# Side-chain substitutions in a minibinder against YuxK

The site on YuxK, a putative DCC family thiol-disulfide oxidoreductase from Roseibium, poses a mixed chemical problem. A binder must cover a largely helical surface of aromatic and aliphatic side chains while also accommodating the arginines and glutamate at one end.

Target sequence: MITVFYDGKCGLCSREINYFKNRQPLKSIAWCDIARDPSVLSQRNILQSEALMFMRVEDETGKVHSRVDAFIVMWGQFRGWRMLARFLSLPGVHALANTAYGYFARRRFEGYGHCKVAAENDGVTVPDLLRKNK

Starting binder, 69 residues: FRKIIEFAEEVKRRVKSERARRLVELAIEAMREMIRDYEENGPDDPEEEEYLEDVMRFLAALLLPLISN

Structure prediction before any mutation:
């Protein structure tokens, strides 16, 4: 089972998740709205603000992926999206996509009040969240 | 969808490197596969179409640095 931790209060993120909820994945997916129920994140030692900044995907081995790797894991479960996941896995493309996603994620995070509240509750700043790896 | 594919095809024509051209070809193939999957599974849903277009635009934007080679 794959577990996707997403921001259900973000309209853009919700469109993505709603797109895939209507489709049949290769492996079962548990969809967790961590904006509304962050309790599942504490078992994985992930702050709510961290999961709101970059989407997290836990694979079937229990490894948690972030940034583009999370998308690669999730999109790889859907037939029409597997070539995209393969393309993003190419080293040069992967690095560029991570950089581009970082700018997108920062803008999205700064545009929502619930993201700022989560950062305050966790005692972190936006720069702290952007510097976190893996 | 056609505008984004046409843009990617233009990028393919402008890149000089065979390696860069293969990357653009893979990106175009990925876009076509996403479109085919959507059309085969799809009731027409403007929200789903917009999401797919946003992903395709993101992918097309990743191709732009290849032109500078």
């Amino acid at each position: 089972m794959i577990t996707v931790f997403y921001d259900g209060k973000c309209g853009l993120c919700s469109r993505e998740i709603n797109y895939f909820k209507n489709r049949q994945p290769l492996k079962s997916i548990a969809w967790c709205d961590i904006a509304r129920d962050p309790s599942v994140l504490s078992q994985r030692n992930i702050l709510q603000s961290e999961a709101l900044m970059f989407m997290r995907v836990e694979d079937e081995t229990g490894k948690v992926h972030s940034r583009v790797d999370a998308f690669i894991v999730m999109w790889g479960q859907f037939r029409g999206w597997r070539m995209l996941a393969r393309f993003l896995s190419l080293p040069g493309v992967h690095a560029l996509a991570n950089t581009a996603y970082g700018y997108f994620a920062r803008r999205r995070f700064e545009g929502y009040g619930h993201c700022k509240v989560a950062a305050e509750n966790d005692g972190v700043t936006v720069p702290d969240l952007l510097r976190k790896n893996k | 969808f056609r505008k984004i594919i046409e843009f990617a095809e233009e990028v393919k024509r402008r890149v000089k490197s065979e390696r860069a051209r293969r990357l653009v070809e893979l990106a175009i193939e990925a876009m076509r596969e996403m479109i085919r999957d959507y059309e085969e599974n799809g009731p027409d849903d403007p929200e789903e179409e917009e999401y797919l277009e946003d992903v395709m635009r993101f992918l097309a934007a990743l191709l732009l640095p290849l032109i500078s080679n």

All structures here are models, and every effect on binding is a prediction drawn from them, with nothing measured.

The binder engages through helices 2 and 3. Helix 2 lies along target Gly80, Trp81, Met83, Leu84 and Phe87, while helix 3 runs from the polar region around target Arg15 to the nonpolar Leu96, Ala97 and Ala100. Each variant is built on and compared with the parent, the best design up to that point.

## E33M/E48V

E33M/E48V is predicted to destabilize the complex severely. In the parent, binder Glu33 rests against target Gly80 and Met83, while Glu48 touches target Tyr19, hydrogen-bonds to Asn22 and forms a salt bridge with Arg23. Valine cannot make those polar bonds and is a poor helix former. The variant yields no reliable pose, however, so either substitution could be responsible.

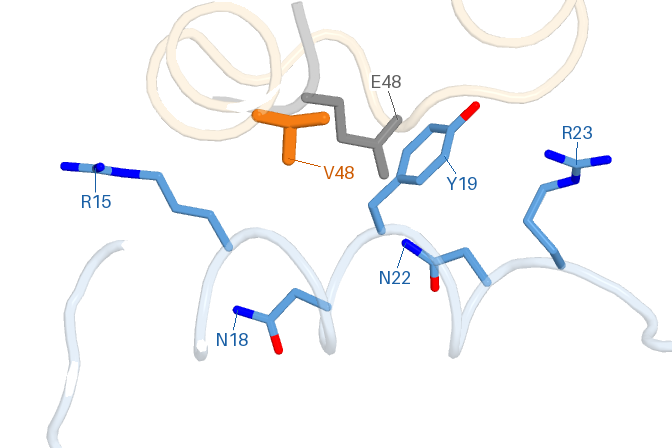
E48V near target Tyr19, Asn22 and Arg23, with the old side chain in gray, the new one in orange and target residues in blue. Throughout, dashed lines are the polar contacts of just the one model drawn; the discussion ignores those that don't recur across predictions.

## E50R/L59K

The E50R/L59K variant underperforms in silico by a wide margin. Binder Glu50 pairs with target Arg15 in the parent, and Leu59 sits against target Leu84 and Phe87. The variant cannot be placed with confidence. Plausible costs are the charge reversal beside Arg15 and the burial of a lysine among nonpolar groups.

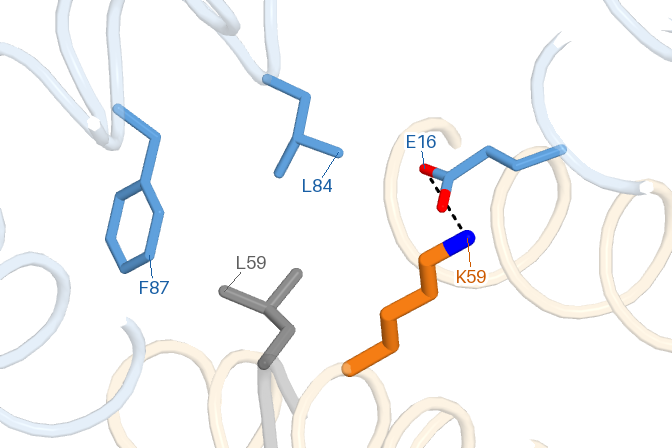
L59K with target Glu16, Leu84 and Phe87.

## L23F/E48M

L23F/E48M is inferior by the score. The ring at binder position 23 meets target Leu90, whereas leucine met Phe87. Met48 lies against target Asn18 and Tyr19 but lacks the glutamate's bonds to Asn22 and Arg23. The new nonpolar contacts apparently fail to repay what is lost.

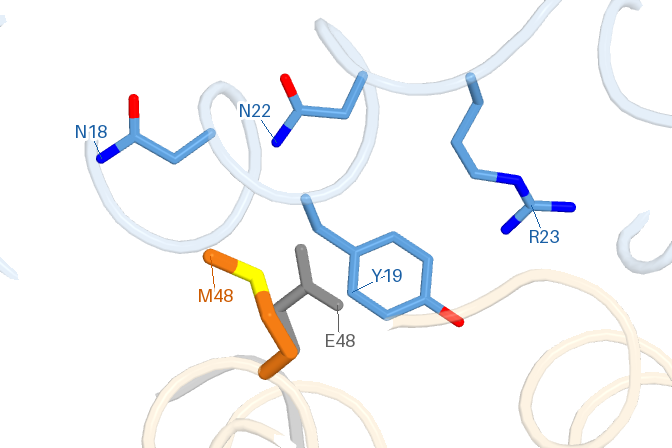
E48M beside target Asn18, Tyr19, Asn22 and Arg23.

## A27W/Y38W

A27W/Y38W is predicted to be highly damaging. Binder Ala27 lies against target Phe87 in the parent, and Tyr38 against target Tyr19. No dependable binding geometry emerges with the tryptophans. Crowding is a reasonable guess, particularly where an indole replaces a methyl group.

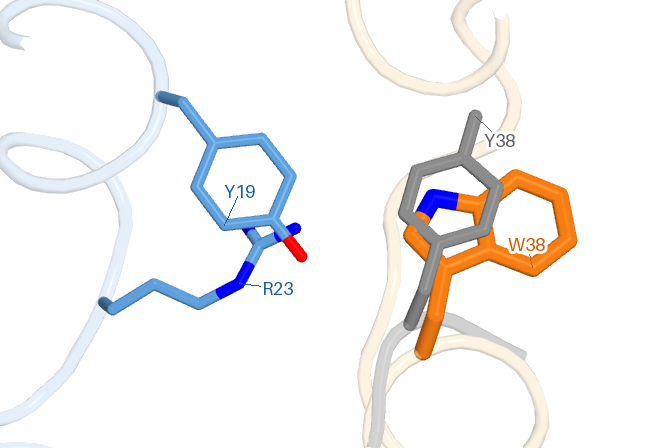
Y38W near target Tyr19 and Arg23.

## N41H/P65V

N41H/P65V is predicted to strengthen binding, and it becomes the parent. Binder Asn41 has no persistent target contact, whereas His41 hydrogen-bonds to the backbone of target Asn22 and leans on Arg23. Val65 keeps the proline's contact with target Leu96, and binder Leu66 now reaches Val93 and Leu96, perhaps because removing proline regularizes the end of helix 3. Together these gains seem to outweigh the loss of binder Leu23's contact with target Phe87 and of Tyr38's packing with Tyr19.

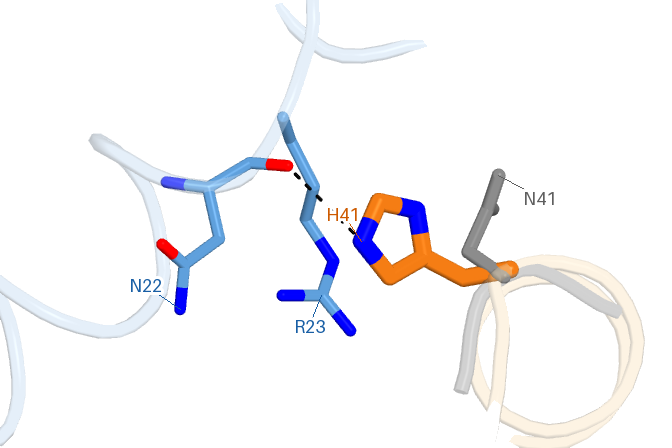
N41H beside target Asn22 and Arg23.

## G42H/E48A

G42H/E48A outperforms the parent in silico, and both substitutions are carried forward. In the binder loop, His42 packs against target Tyr19 and hydrogen-bonds to its backbone, where glycine had no stable contact. Ala48 still touches Tyr19 but gives up the bonds to target Asn22 and Arg23.

Binder Asp37 gains hydrogen bonds to target Tyr19 and Trp81, while His41 loses its backbone bond and Leu52 leaves Trp81. A small residue at 48 may let the binder settle around Tyr19, although its effect cannot be separated from that of His42.

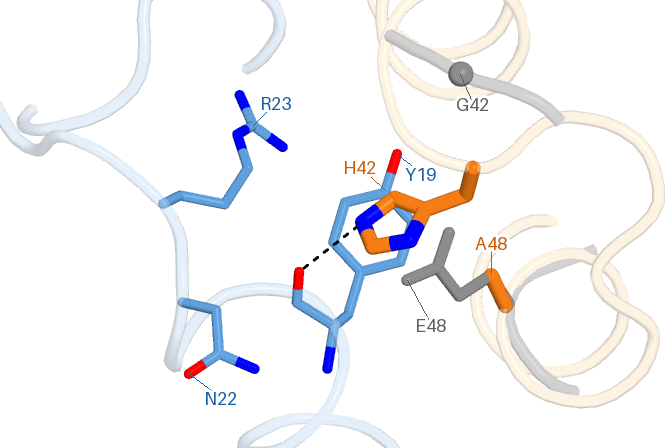
G42H and E48A around target Tyr19, Asn22 and Arg23.

## M34Q/Y51R

M34Q/Y51R is predicted to weaken binding drastically. Parent Met34 covers target Trp81 and Leu84 and shares a backbone hydrogen bond with Gly80. Binder Tyr51 nestles among target Arg15, Glu16, Tyr19, Phe20 and Trp81, hydrogen-bonding to Glu16 and Trp75. The variant has no credible pose. Glutamine and arginine probably suit these largely nonpolar surroundings poorly, even with Glu16 available as a countercharge.

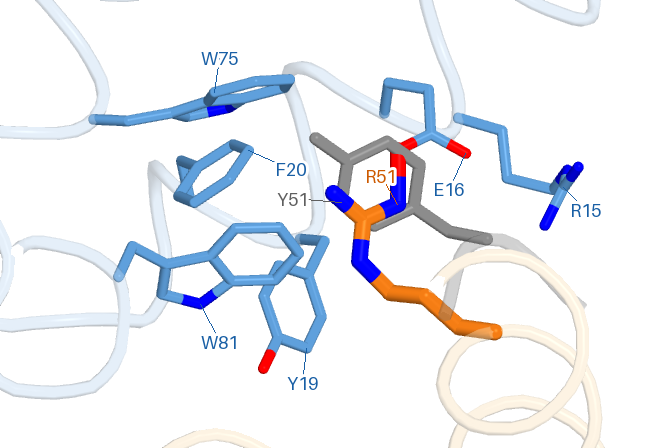
Y51R among target Arg15, Glu16, Tyr19, Phe20, Trp75 and Trp81.

## A27L/A48Q

By the score, A27L/A48Q is inferior to the parent. Binder Leu27 and Gln48 retain the alanines' partners, target Phe87 and Tyr19 respectively. Some packing is gained elsewhere, but binder Asp37 loses its hydrogen bonds to target Tyr19 and Trp81. The larger side chains may shift helix 2 enough to break them.

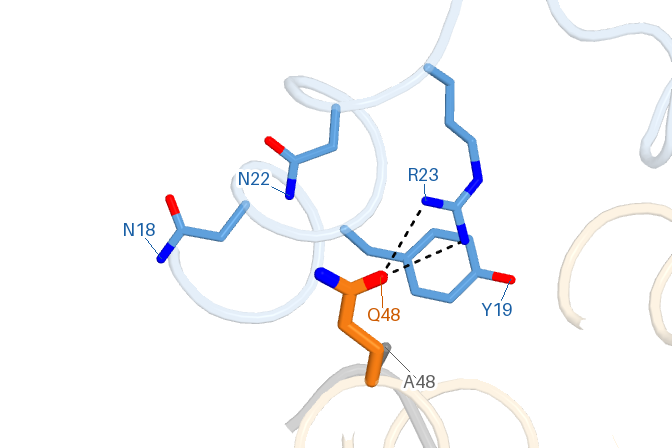
A48Q near target Asn18, Tyr19, Asn22 and Arg23.

## L23F/E47Y

L23F/E47Y is predicted to destabilize the complex. Binder Phe23 makes firm contact with target Phe87, Leu90 and Val93, which leucine only grazes. Tyr47, however, trades the glutamate's salt bridge with target Arg15 for packing, and binder Tyr51 loses touch with that arginine. The lost ion pair may matter, but L23F occurs in both this and an earlier inferior variant and could also contribute.

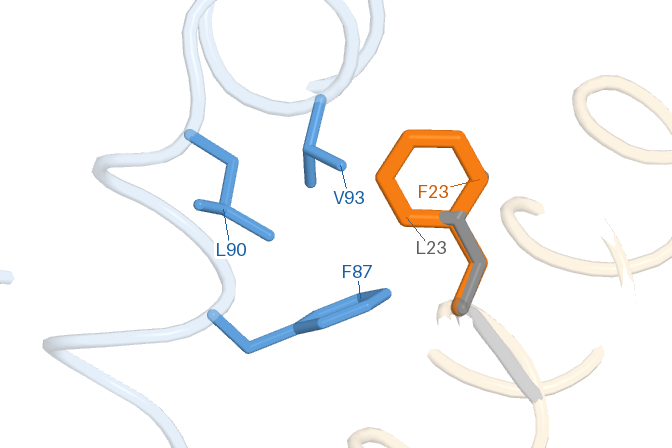
L23F with target Phe87, Leu90 and Val93.

## A27L/V55W

A27L/V55W is far inferior by the score. Binder Leu27 still meets target Phe87, and Trp55 touches target Trp75 and Trp81 as valine does. Elsewhere, binder Glu47 loses its salt bridge with target Arg15, and Tyr38 loses a backbone hydrogen bond to Tyr19. The added bulk may wedge the polar end of the interface open.

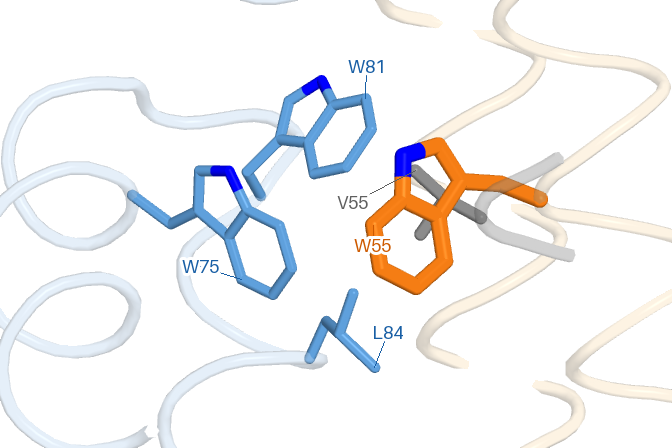
V55W beside target Trp75, Trp81 and Leu84.

## Y51H/L59Y

In silico, Y51H/L59Y underperforms badly. Binder His51 keeps much of the tyrosine's packing but loses target Phe20 and the hydrogen bonds to Glu16 and Trp75, presumably because it is shorter. Tyr59 remains against target Leu84 and Phe87, bringing bulk and a hydroxyl to a nonpolar patch. Binder Ala30 and Val55 also lose contact with target Leu84 and Trp75, respectively.

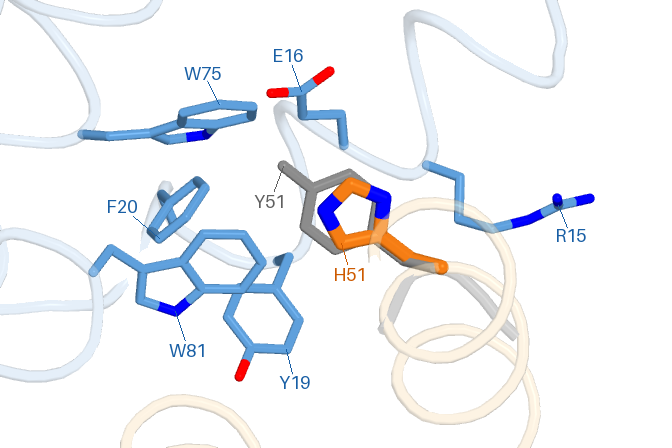
Y51H surrounded by target Arg15, Glu16, Tyr19, Phe20, Trp75 and Trp81.

## L23V/A48L

L23V/A48L is predicted to weaken binding greatly. Binder Val23 contacts target Phe87, and Leu48 adds target Asn18 to the alanine's contact with Tyr19. Despite further nonpolar gains, the bonds from binder Tyr38 to target Tyr19 and from Glu50 to Arg15 disappear, as does Val55's contact with Trp75. Bulk at 48 may again disturb the fit near Tyr19, and valine may also weaken helix 2.

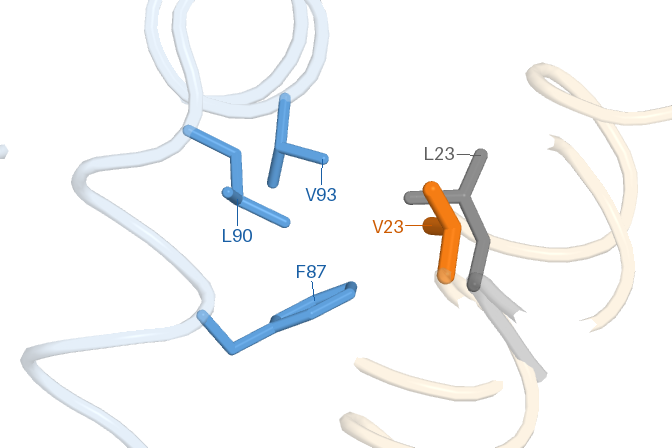
L23V near target Phe87, Leu90 and Val93.

## E50R/S68N

E50R/S68N is predicted to be advantageous and becomes the new parent. Binder Arg50 still packs against target Arg15, but a salt bridge gives way to neighboring like charges. Binder Glu47 adds packing with Arg15, and position 68 makes no lasting target contact as either serine or asparagine. The contacts do not readily explain the improvement. The result does suggest that lysine at 59 was the main liability in E50R/L59K, although the parents differ.

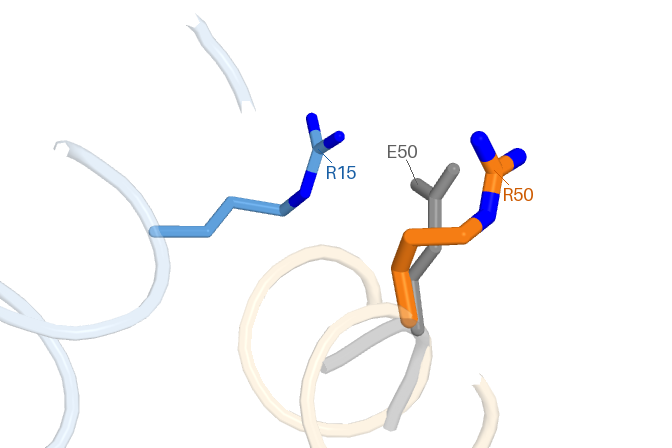
E50R next to target Arg15.

## D37N/A48M

D37N/A48M is predicted to be severely damaging. Parent Asp37 hydrogen-bonds to target Tyr19 and Trp81, forms a salt bridge with Arg23, and packs against Gly80 and Trp81. Asn37 is left with a hydrogen bond to Arg23 and contact with Gly80. Binder Met34 and Tyr38 also lose their backbone hydrogen bonds to the target. The carboxylate probably organizes this region, but Met48, which touches target Tyr19 as alanine does, may share the blame.

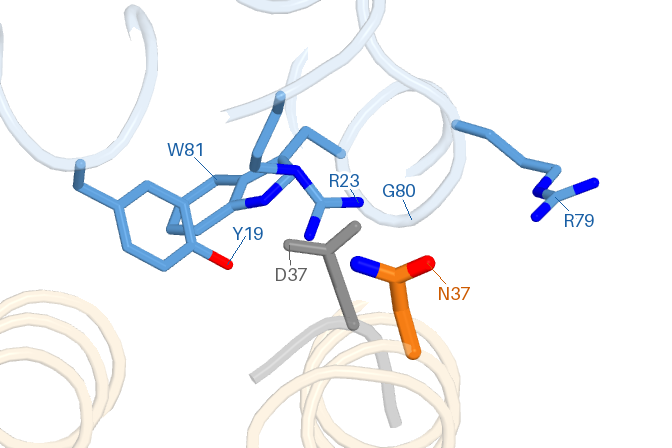
D37N among target Tyr19, Arg23, Arg79, Gly80 and Trp81.

## E25Q/E29D

The E25Q/E29D variant is inferior by the score. Binder position 25 has no regular target partner before or after, and Asp29 touches target Met83 as glutamate does. The backbone bond between binder Met34 and target Gly80 is lost, hinting at a shift in helix 2, but the local contacts offer no clear cause.

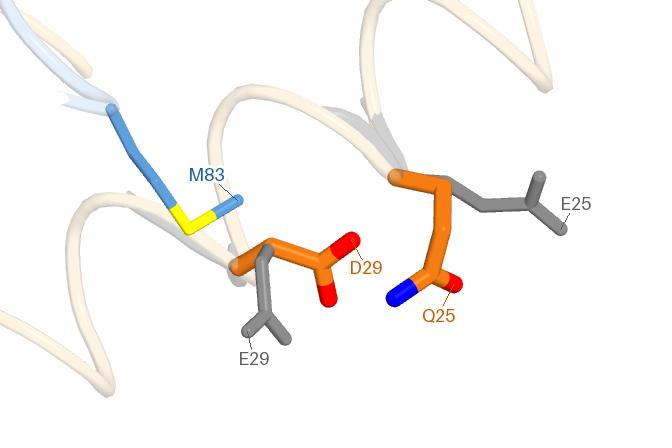
E25Q and E29D with target Met83.

## L26M/E29D

L26M/E29D is predicted to be tolerated, with essentially no change, and the parent is retained. Binder Met26 keeps the leucine's contact with target Phe87 and extends to Leu90. Asp29 stays against target Met83, while binder Glu47 loses its packing with Arg15. Either E29D costs little, which would implicate E25Q in the preceding variant, or Met26 offsets it.

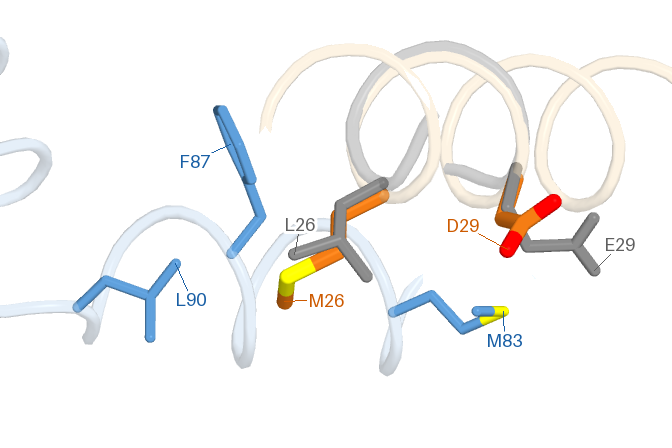
L26M and E29D near target Met83, Phe87 and Leu90.

## A48M/L62H

A48M/L62H is predicted to destabilize the complex profoundly. In the parent, binder Ala48 touches target Tyr19, and Leu62 covers target Leu96 and Ala97. The variant has no trustworthy pose. A polar imidazole is likely a poor match for this aliphatic surface, and methionine again adds bulk at 48.

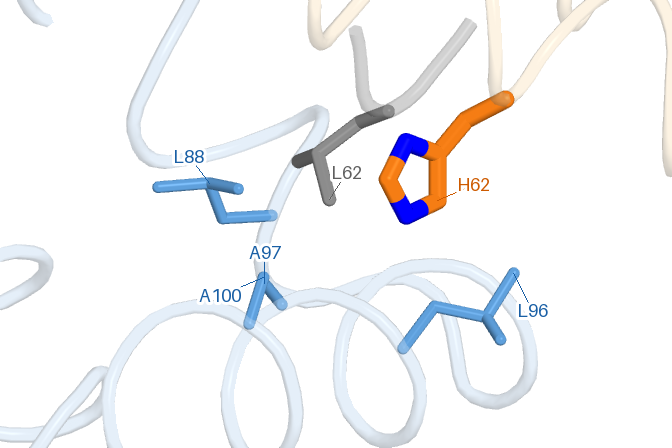
L62H with target Leu88, Leu96, Ala97 and Ala100.

## The final design and the site's preferences

The best design carries N41H/G42H/E48A/E50R/P65V/S68N. It is far superior to the starting binder by the score, and its interface is predicted with confidence.

Final sequence: FRKIIEFAEEVKRRVKSERARRLVELAIEAMREMIRDYEEHHPDDPEAERYLEDVMRFLAALLLVLINN

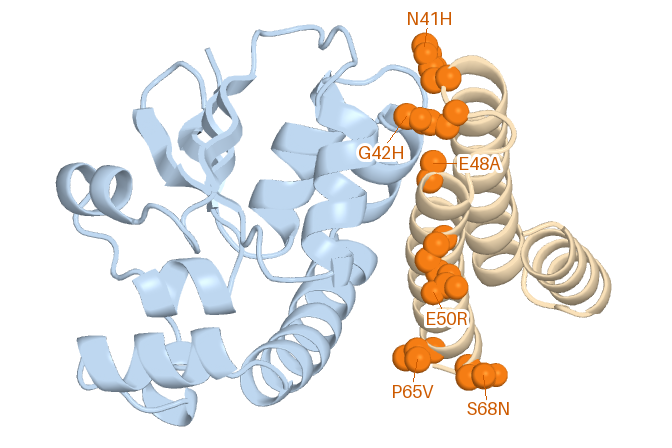
The final complex, with the target in pale blue, the binder in pale orange and side chains that differ from the start as orange spheres.

Because substitutions come in pairs, preferences at single positions are inferences. The predictions favor a nonpolar core, with binder Met34 and Val55 against target Trp81, Leu59 against Leu84 and Phe87, and Phe58, Leu62, Val65 and Leu66 along the target helix spanning Val93 to Phe104. Binder Ala27 appears best kept small beside target Phe87.

At the polar end, they favor a tyrosine at binder position 51 that reaches target Glu16 and Trp75, and an aspartate at 37 that links Tyr19, Arg23 and Trp81. Binder histidines at 41 and 42 and alanine at 48 suit the region around target Tyr19 and Arg23. Target Arg15 retains an acidic partner in binder Glu47 and accommodates arginine at 50.

The predictions disfavor polar or charged replacements at binder positions 34, 59 and 62, and added bulk at 27, 48 and 55, especially where extra packing comes at the expense of the bonds around target Tyr19 and Arg15.